The target is a BrnT family toxin from Agrobacterium, or possibly one domain of it: MWHDKYGLTVTAHNIGEERFALIALLGEKLWLAVHTVRGGRIRIISVRRVRELERYHYEDNKRRRIRQDGR

The starting binder is an antibody Fv, with VH and VL each numbered sequentially: VH: EVQLVESGGGLVQPGGSLRLSCAASGFTLDDADMHWVRQAPGKGLEWVARIITILNLKRYADSVKGRFTISADTSKNTAYLQMNSLRAEDTAVYYCAREADDDIDDGYYEMYWGQGTLVTVSS VL: DIQMTQSPSSLSASVGDRVTITCRASQDIYYEGENDLAWYQQKPGKAPKLLIYWGSNLASGVPSRFSGSGSGTDFTLTISSLQPEDFATYYCQQDLYDPWTFGQGTKVEIK

Predicted starting complex, target first:
């Protein structure tokens, strides 16, 4: 997941630890990982398969980033 | 223990507004998938709205697009449904629900529901 | 929108009977290895309760007399031996496409 160049990371602030959502490829499938970072280490809170809503969001962000890189 | 408590239902005139609240405990909204589902008297279930809180992604049924807004206030651990331009066909019991989906081990899937709050849109 | 069509709309059965309810999706809801279909039970005045997720997986705390089967567009909920607490309305639901849609419901009544 962290090896996906086009991974989409979103930061969420809550009471206590800062949480992150990563939408990225693991193999040929997209996954959503919710995680924290503590002492420079990533701690996974949850992982689930994405469905079409999250896939659309990932693909839209990837399309924008490819256009920026190609220019 | 996961609990969801809806509030804010009541009688409202057509064209009016109402805000429903869904107070959550036993989990944090920060990384929750939240839904509103309604049921008109004597009728089936109708999905209304969804928020993937951590992504701030929102979706709505066509019947409520432009009139209803789902949101989450993580500081209060409370989800909301703002309902504007209410119509008679919006009369229903409104449920909030938490979708729990975690594939780390053998997978875990569950839906937790509140008790529902009645919204009546009538002259 | 994906239409979910249940059959029958109601049925009467006795305790101990085998009950079968069918659900048809207007489009294939198989996606990346999963059938995105759920079954819910609802009793009067209560919130829905999840029975089956992803077509055939039994939700936590649900008795093993409940089972789900099918794939693609055609799905079945089976109650192998009906118990007094199983008299309720049952809904199928797809959660692959927005908007999420429910079947019209199947009311299971005591004979």
């Amino acid at each position: 997941m962290w090896h996906d160049k086009y991974g989409l990371t979103v930061t969420a602030h809550n009471i206590g630890e800062e949480r992150f959502a990563l939408i990225a490829l693991l193999g040929e499938k997209l996954w959503l990982a919710v995680h924290t970072v503590r002492g420079g280490r990533i701690r996974i809170i949850s992982v689930r398969r994405v469905r079409e809503l999250e896939r659309y969001h990932y693909e839209d962000n990837k399309r924008r980033r490819i256009r920026q890189d190609g220019r | 223990e996961v609990q969801l408590v809806e509030s804010g239902g009541g009688l409202v005139q057509p064209g009016g507004s109402l805000r429903l609240s869904c107070a959550a405990s036993g989990f944090t909204l920060d990384d929750a998938d939240m839904h509103w589902v309604r049921q008109a008297p004597g009728k089936g279930l109708e999905w209304v709205a969804r928020i993937i809180t951590i992504l701030n992604l929102k979706r709505y049924a066509d019947s409520v697009k432009g009139r209803f807004t789902i949101s989450a206030d993580t500081s209060k651990n409370t989800a909301y449904l703002q309902m504007n331009s209410l119509r008679a066909e919006d009369t229903a019991v409104y449920y909030c629900a938490r979708e729990a989906d975690d594939d780390i081990d053998d997978g875990y899937y569950e839906m937790y529901w509140g008790q529902g709050t009645l919204v009546t849109v009538s002259s | 929108d994906i239409q979910m069509t249940q059959s029958p709309s109601s049925l009467s059965a006795s305790v101990g009977d085998r009950v079968t309810i069918t659900c048809r999706a207007s489009q294939d809801i198989y996606y990346e290895g999963e059938n995105d279909l759920a079954w819910y039970q609802q009793k009067p005045g209560k919130a829905p309760k999840l029975l089956i997720y992803w077509g055939s997986n039994l939700a936590s705390g649900v008795p093993s007399r409940f089972s789900g089967s099918g794939s693609g567009t055609d799905f079945t909920l089976t109650i192998s031996s009906l118990q007094p607490e199983d008299f309720a309305t049952y809904y199928c639901q797809q959660d692959l496409y927005d908007p999420w849609t429910f079947g019209q419901g199947t009311k299971v009544e005591i004979k």

The site spans target strands bearing Val10, Arg19, Ala21, Trp31 and Ile44 to Arg49, nearby loops, and a helix bearing Leu53 to Arg55. None of these binders has been made or assayed, so all structures and outcomes are computed. Each mutant is compared with the template, the best design so far. The first template is the starting Fv, which the model cannot place reliably on the target.

Q: What does VH D30N/I54F/L57N do?

A: It is expected to hurt. It removes a charge from CDR-H1 and exchanges aliphatic CDR-H2 residues for an aromatic ring and an amide. With no reliable pose, contacts cannot explain the loss.

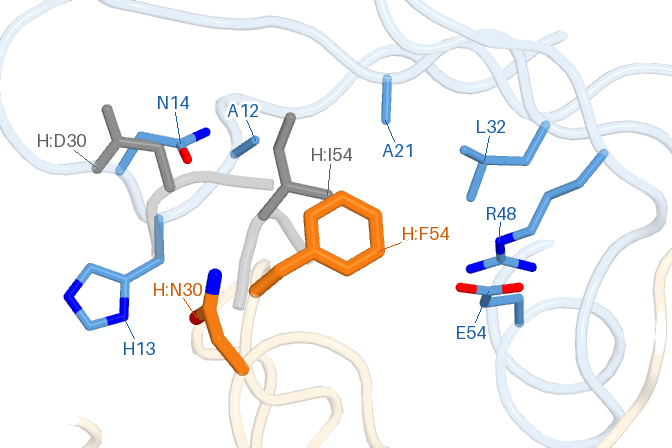
VH I54F and D30N with target Ala12, Asn14, Ala21 and Leu32; old side chains are gray, new ones orange and target residues blue. Each close-up shows one of several predicted models, with close polar atoms joined by dashes; a bond that most other predictions lack is treated as absent in the text.

Q: How does VH D101N/D102S fare?

A: Predicted affinity is about the same. Neutralizing these CDR-H3 aspartates leaves the binding mode unresolved, and the template stays.

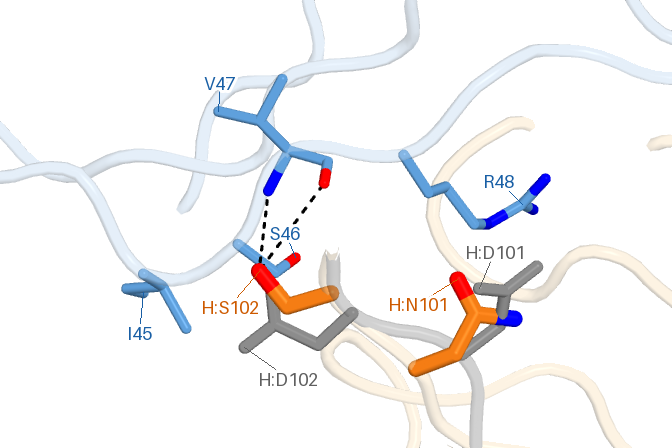
VH D102S and D101N with target Ile45 to Arg48.

Q: What about VH D102G with VL Y31P?

A: The calculation disfavors it. Glycine can loosen CDR-H3 and proline can constrain CDR-L1, but no dependable pose shows whether either effect matters.

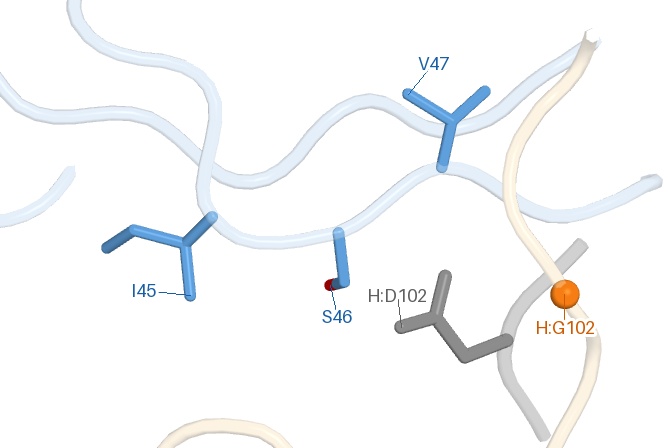
VH D102G with target Ile45, Ser46 and Val47.

Q: What follows from VH L55T with VL D36E?

A: The pair is predicted to be tolerated, without gain, and is not kept. CDR-H2 gets a smaller, more polar residue and CDR-L1 a longer acid, while docking remains uncertain.

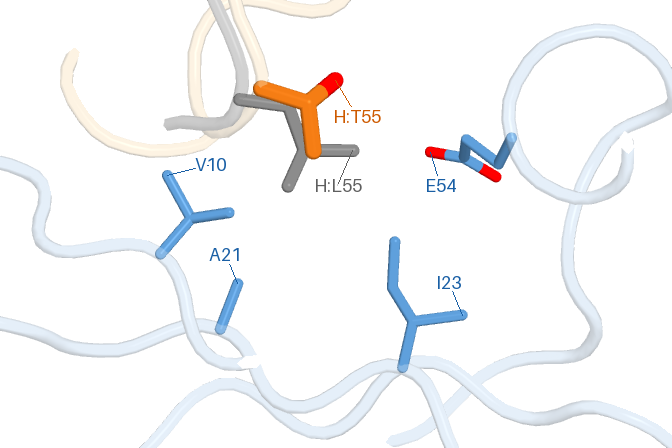
VH L55T with target Val10, Ala21 and Ile23.

Q: And VH D101E with VL E32D?

A: Predicted affinity hardly moves. Lengthening an acid in CDR-H3 and shortening one in CDR-L1 preserves charge and yields no settled pose.

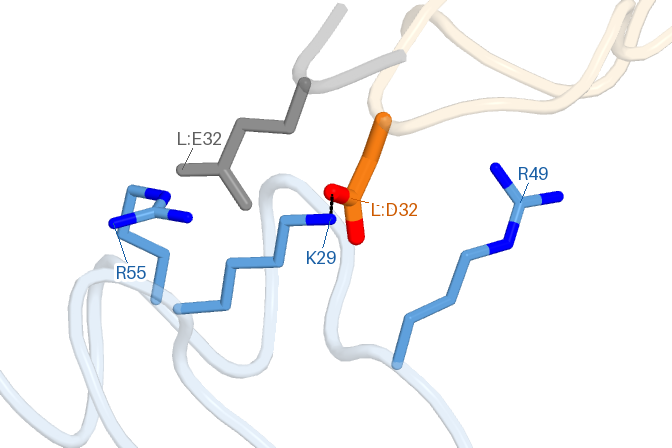
VL E32D with target Lys29, Arg49 and Arg55.

Q: What does VH R59Y/E99R with VL Y97M do?

A: It is expected to reduce affinity. The replacements include a charge reversal at the base of CDR-H3, but no trustworthy contacts identify the cause. The starting Fv remains the template.

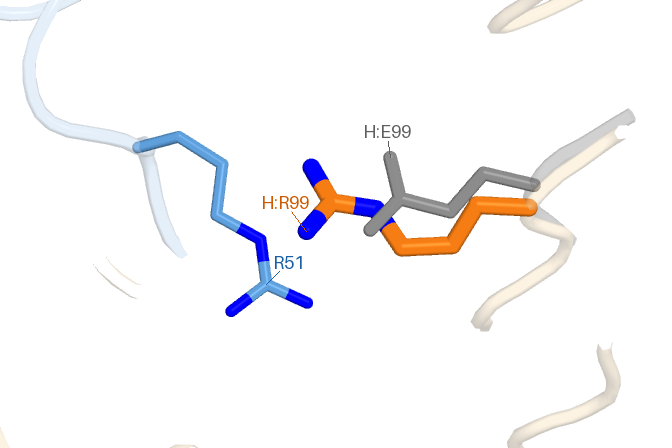
VH E99R with target Arg51.

Q: How does VH D30I/D101E fare?

A: It is expected to help and becomes the template. A credible pose emerges, with VH Ile30 against target Ala12, Asn14 and Arg19. VH Glu101 rests on target Arg48 and forms a salt bridge with Arg49.

Isoleucine offers a nonpolar surface suited to alanine and arginine's carbon stem, while glutamate reaches farther than aspartate. D101E brought no predicted gain alongside VL E32D, which hints that Ile30 matters, though neither replacement is tried alone.

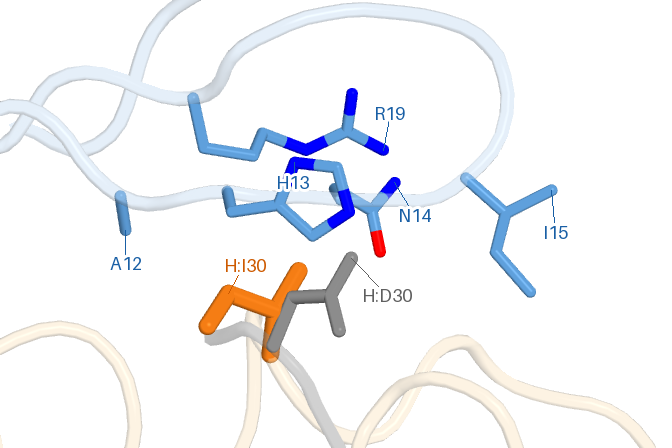
VH D30I with target Ala12, Asn14 and Arg19.

Q: What about VH D102N/D103Y?

A: Predicted affinity increases, and both replacements are carried forward. Like the aspartate, VH Asn102 touches target Ser46 and hydrogen-bonds to the Val47 backbone, but it also bonds to the Ile45 backbone. An amide can donate as well as accept hydrogen bonds, which suits an exposed strand edge.

VH Tyr103 retains the backbone pairing with target Val47 and the contacts with Trp31 and Arg48. It also lies against Arg49, hydrogen-bonding to that residue where the aspartate bonded to its backbone. CDR-L1 gains contacts with Arg49 too, although CDR-H2 loses some packing and VL Asp95 loses its salt bridge to target Arg51.

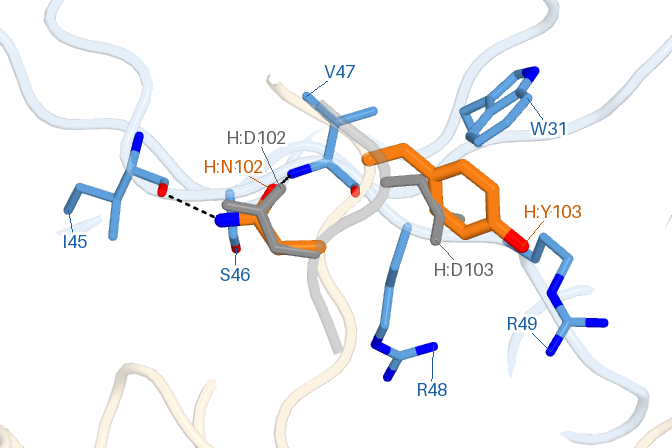
VH D103Y and D102N with target Trp31 and Ile45 to Arg49.

Q: What follows from VH L55K/E99Q?

A: It is predicted to be severely damaging, and the pose becomes unreliable. In the template, VH Leu55 sits against target Val10 and Ile23, while VH Glu99 only grazes Arg51. Putting a charge on that hydrophobic patch is a plausible cause, though losing an acid near arginine may contribute.

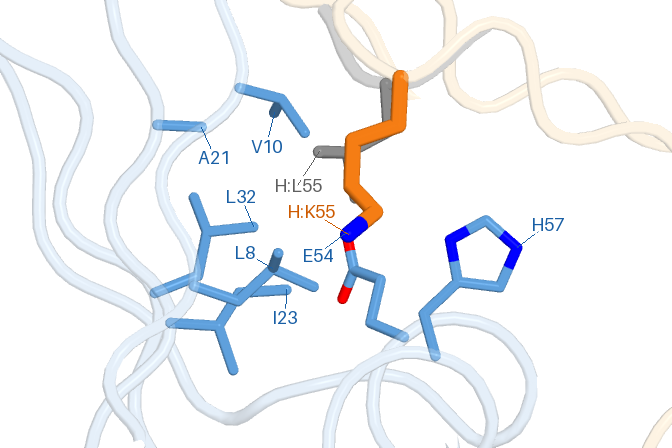
VH L55K with target Val10, Ala21, Ile23 and Leu32.

Q: And VH I30S/I104G?

A: This mutant is expected to hurt. VH Ser30 hydrogen-bonds to target Asn14 and still touches Arg19, but loses Ala12. VH Gly104 gives up the isoleucine's packing on target Ile44, Ser46 and Val47, and neighboring CDR-H3 hydrogen bonds disappear. New contacts from VH Thr28 apparently cannot make up for the lost nonpolar bulk.

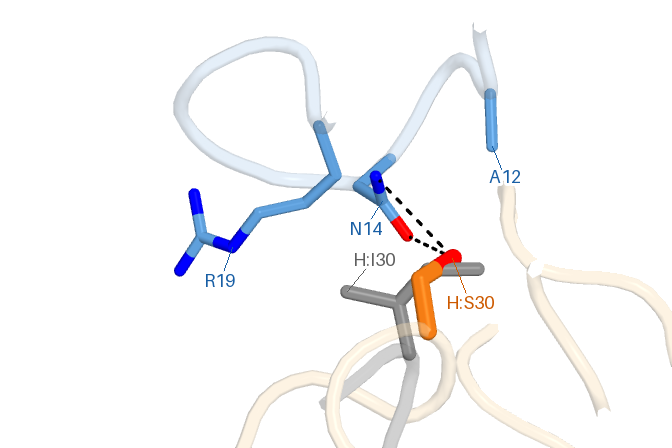
VH I30S with target Ala12, Asn14 and Arg19.

Q: What does VH I52M with VL E34Y do?

A: Predicted affinity decreases sharply. VH Ile52 lies against target Leu53 and Glu54, whereas methionine leaves Leu53 and reaches Leu32 and Arg48. VL Tyr34 touches target Arg49 as the glutamate did, but lacks its complementary charge.

Elsewhere, VH Leu55 and Ile104 lose some packing, and the salt bridge from VL Glu32 to target Arg55 breaks, though VL Asp95 regains Arg51. The loops may fit less well, but the blame cannot be divided.

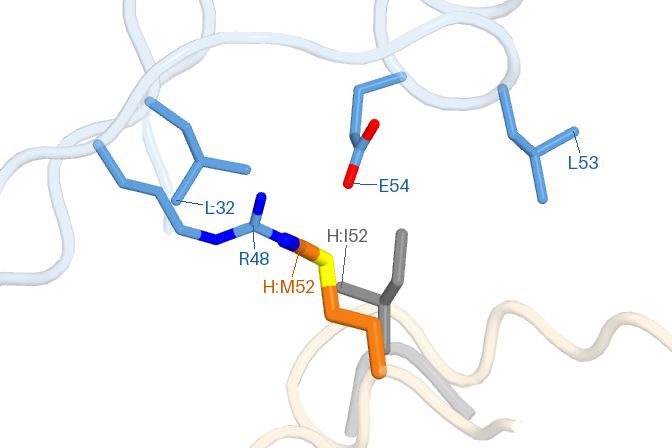
VH I52M with target Leu32, Arg48, Leu53 and Glu54.

Q: How does VL L96N/Y97K fare?

A: It is favored by the calculation and becomes the template. In CDR-L3, position 96 only brushes target Arg51 before and after, and position 97 makes no lasting contact. The benefit may be indirect: VH Glu101 gains a hydrogen bond to the target Arg49 backbone, VL Asp95 pairs with Arg51, and VH Arg50 no longer sits close to that like-charged residue.

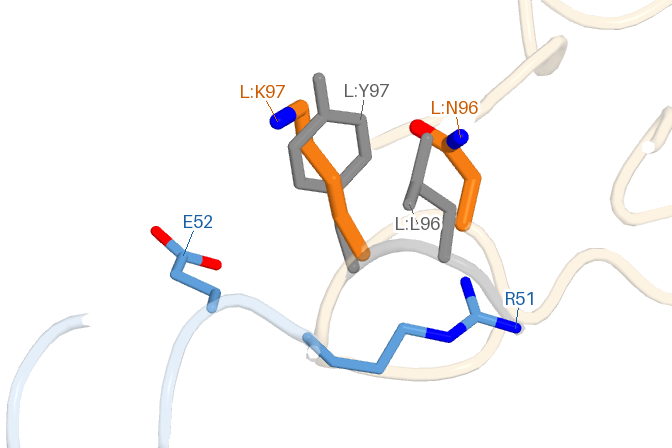
VL L96N and Y97K with target Arg51 and Glu52.

Q: What about VH I54Q with VL D36T?

A: It is expected to reduce affinity greatly. VH Ile54 covers target Arg19, Ala21 and Val34, while glutamine keeps only Val34. VL Asp36 forms salt bridges with target Arg49 and Arg51, while threonine makes no steady contact. Hydrophobic packing and charge pairing are lost together, and either could account for the drop, despite a new salt bridge from VH Glu99 to target Arg51.

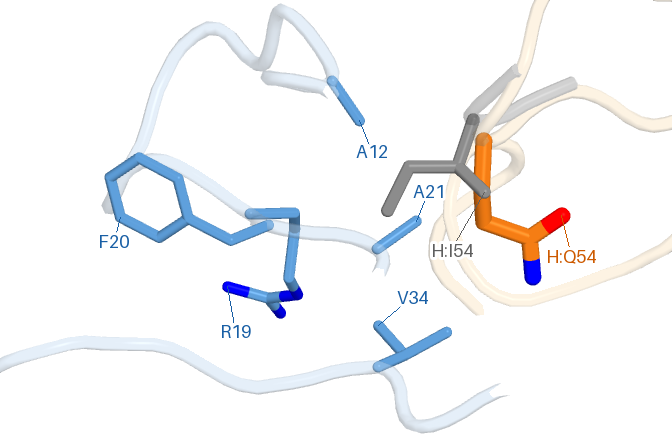
VH I54Q with target Arg19, Ala21 and Val34.

Q: What follows from VH I54L/Y103E?

A: The calculation strongly disfavors it. VH Leu54 keeps the isoleucine's partners and adds target Ala12. VH Glu103 retains target Trp31 and the Val47 backbone pairing, exchanging the ring's packing and hydrogen bond with Arg49 for a salt bridge. VH Glu101 loses its bond to the target Arg49 backbone.

These contacts do not readily explain so large a loss. Since aspartate at 103 also belonged to a lower-ranked design, an aromatic ring may suit this spot better than an acid, but leucine's different shape could matter too.

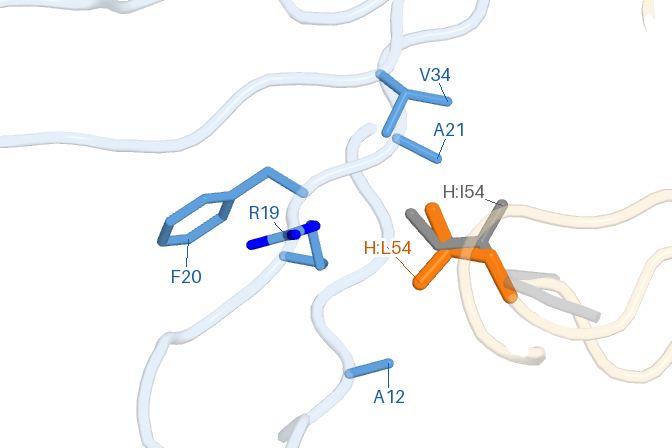
VH I54L with target Ala12, Arg19, Ala21 and Val34.

Q: And VH R59H/A100E with VL D95S?

A: It is expected to enhance affinity and is kept. VH His59 only skims target Leu53, against which the arginine packed, and VH position 100 has no stable contact as either residue. VL Ser95 gives up a salt bridge and a backbone hydrogen bond to target Arg51. The contacts do not explain the gain, though a slightly more negative net charge might suit this arginine-rich surface.

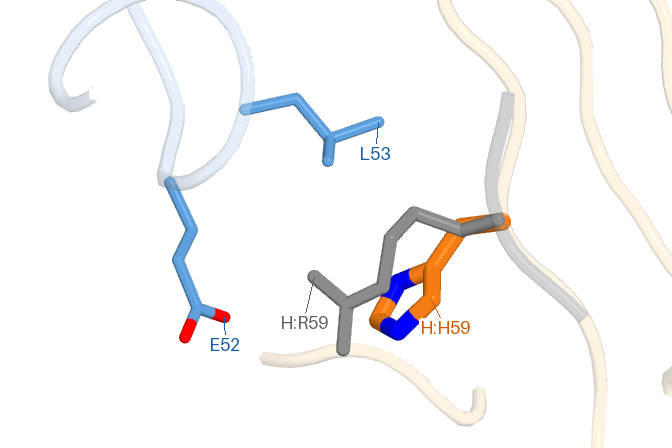
VH R59H with target Glu52 and Leu53.

The best design overall carries VH D30I/R59H/A100E/D101E/D102N/D103Y and VL D95S/L96N/Y97K. It has a confidently modelled interface and is predicted to bind far better than the starting Fv: VH: EVQLVESGGGLVQPGGSLRLSCAASGFTLIDADMHWVRQAPGKGLEWVARIITILNLKHYADSVKGRFTISADTSKNTAYLQMNSLRAEDTAVYYCAREEENYIDDGYYEMYWGQGTLVTVSS VL: DIQMTQSPSSLSASVGDRVTITCRASQDIYYEGENDLAWYQQKPGKAPKLLIYWGSNLASGVPSRFSGSGSGTDFTLTISSLQPEDFATYYCQQSNKDPWTFGQGTKVEIK

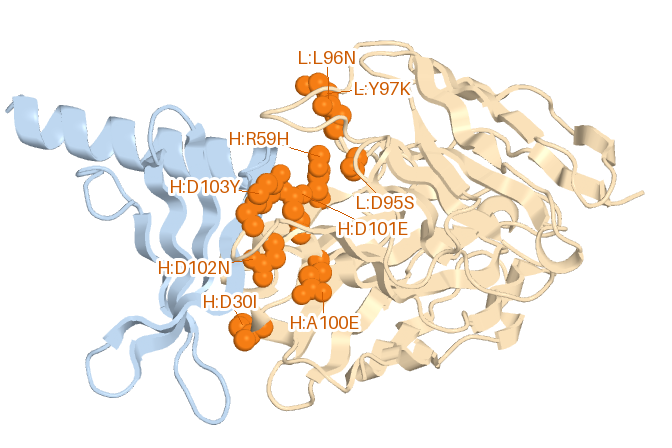
The final complex, with the target pale blue, the binder pale orange and side chains that differ from the start as orange spheres.

What the predictions favor against this target is nonpolar packing, backbone pairing and well-placed acids, although every replacement was judged in combination with others. Branched aliphatic residues suit VH 30, 54 and 55, covering the patch around target Val10, Ala12, Ala21, Ile23 and Val34. They also suit VH 52 and 57, against target Leu53.

Along the target strand from Ile44 to Arg49, the predictions favor an amide at VH 102 for backbone hydrogen bonds, tyrosine at 103 against Trp31 and Arg49, and isoleucine at 104. Acids meet the target's arginines: VH Asp31 pairs with Arg19, VH Asp33 with Arg48, VH Glu101 and VL Asp36 with Arg49 and Arg51, and VL Glu32 with Arg55. VL Tyr31 adds packing and hydrogen bonds in the same region.

The calculations argue against charged or polar residues on the hydrophobic patch, shrinking VH 30 and 104, and removing the CDR-L1 acids. Even conservative swaps at VH 52 and 54 appear in strongly disfavored mutants, and an extra salt bridge does not guarantee higher predicted affinity.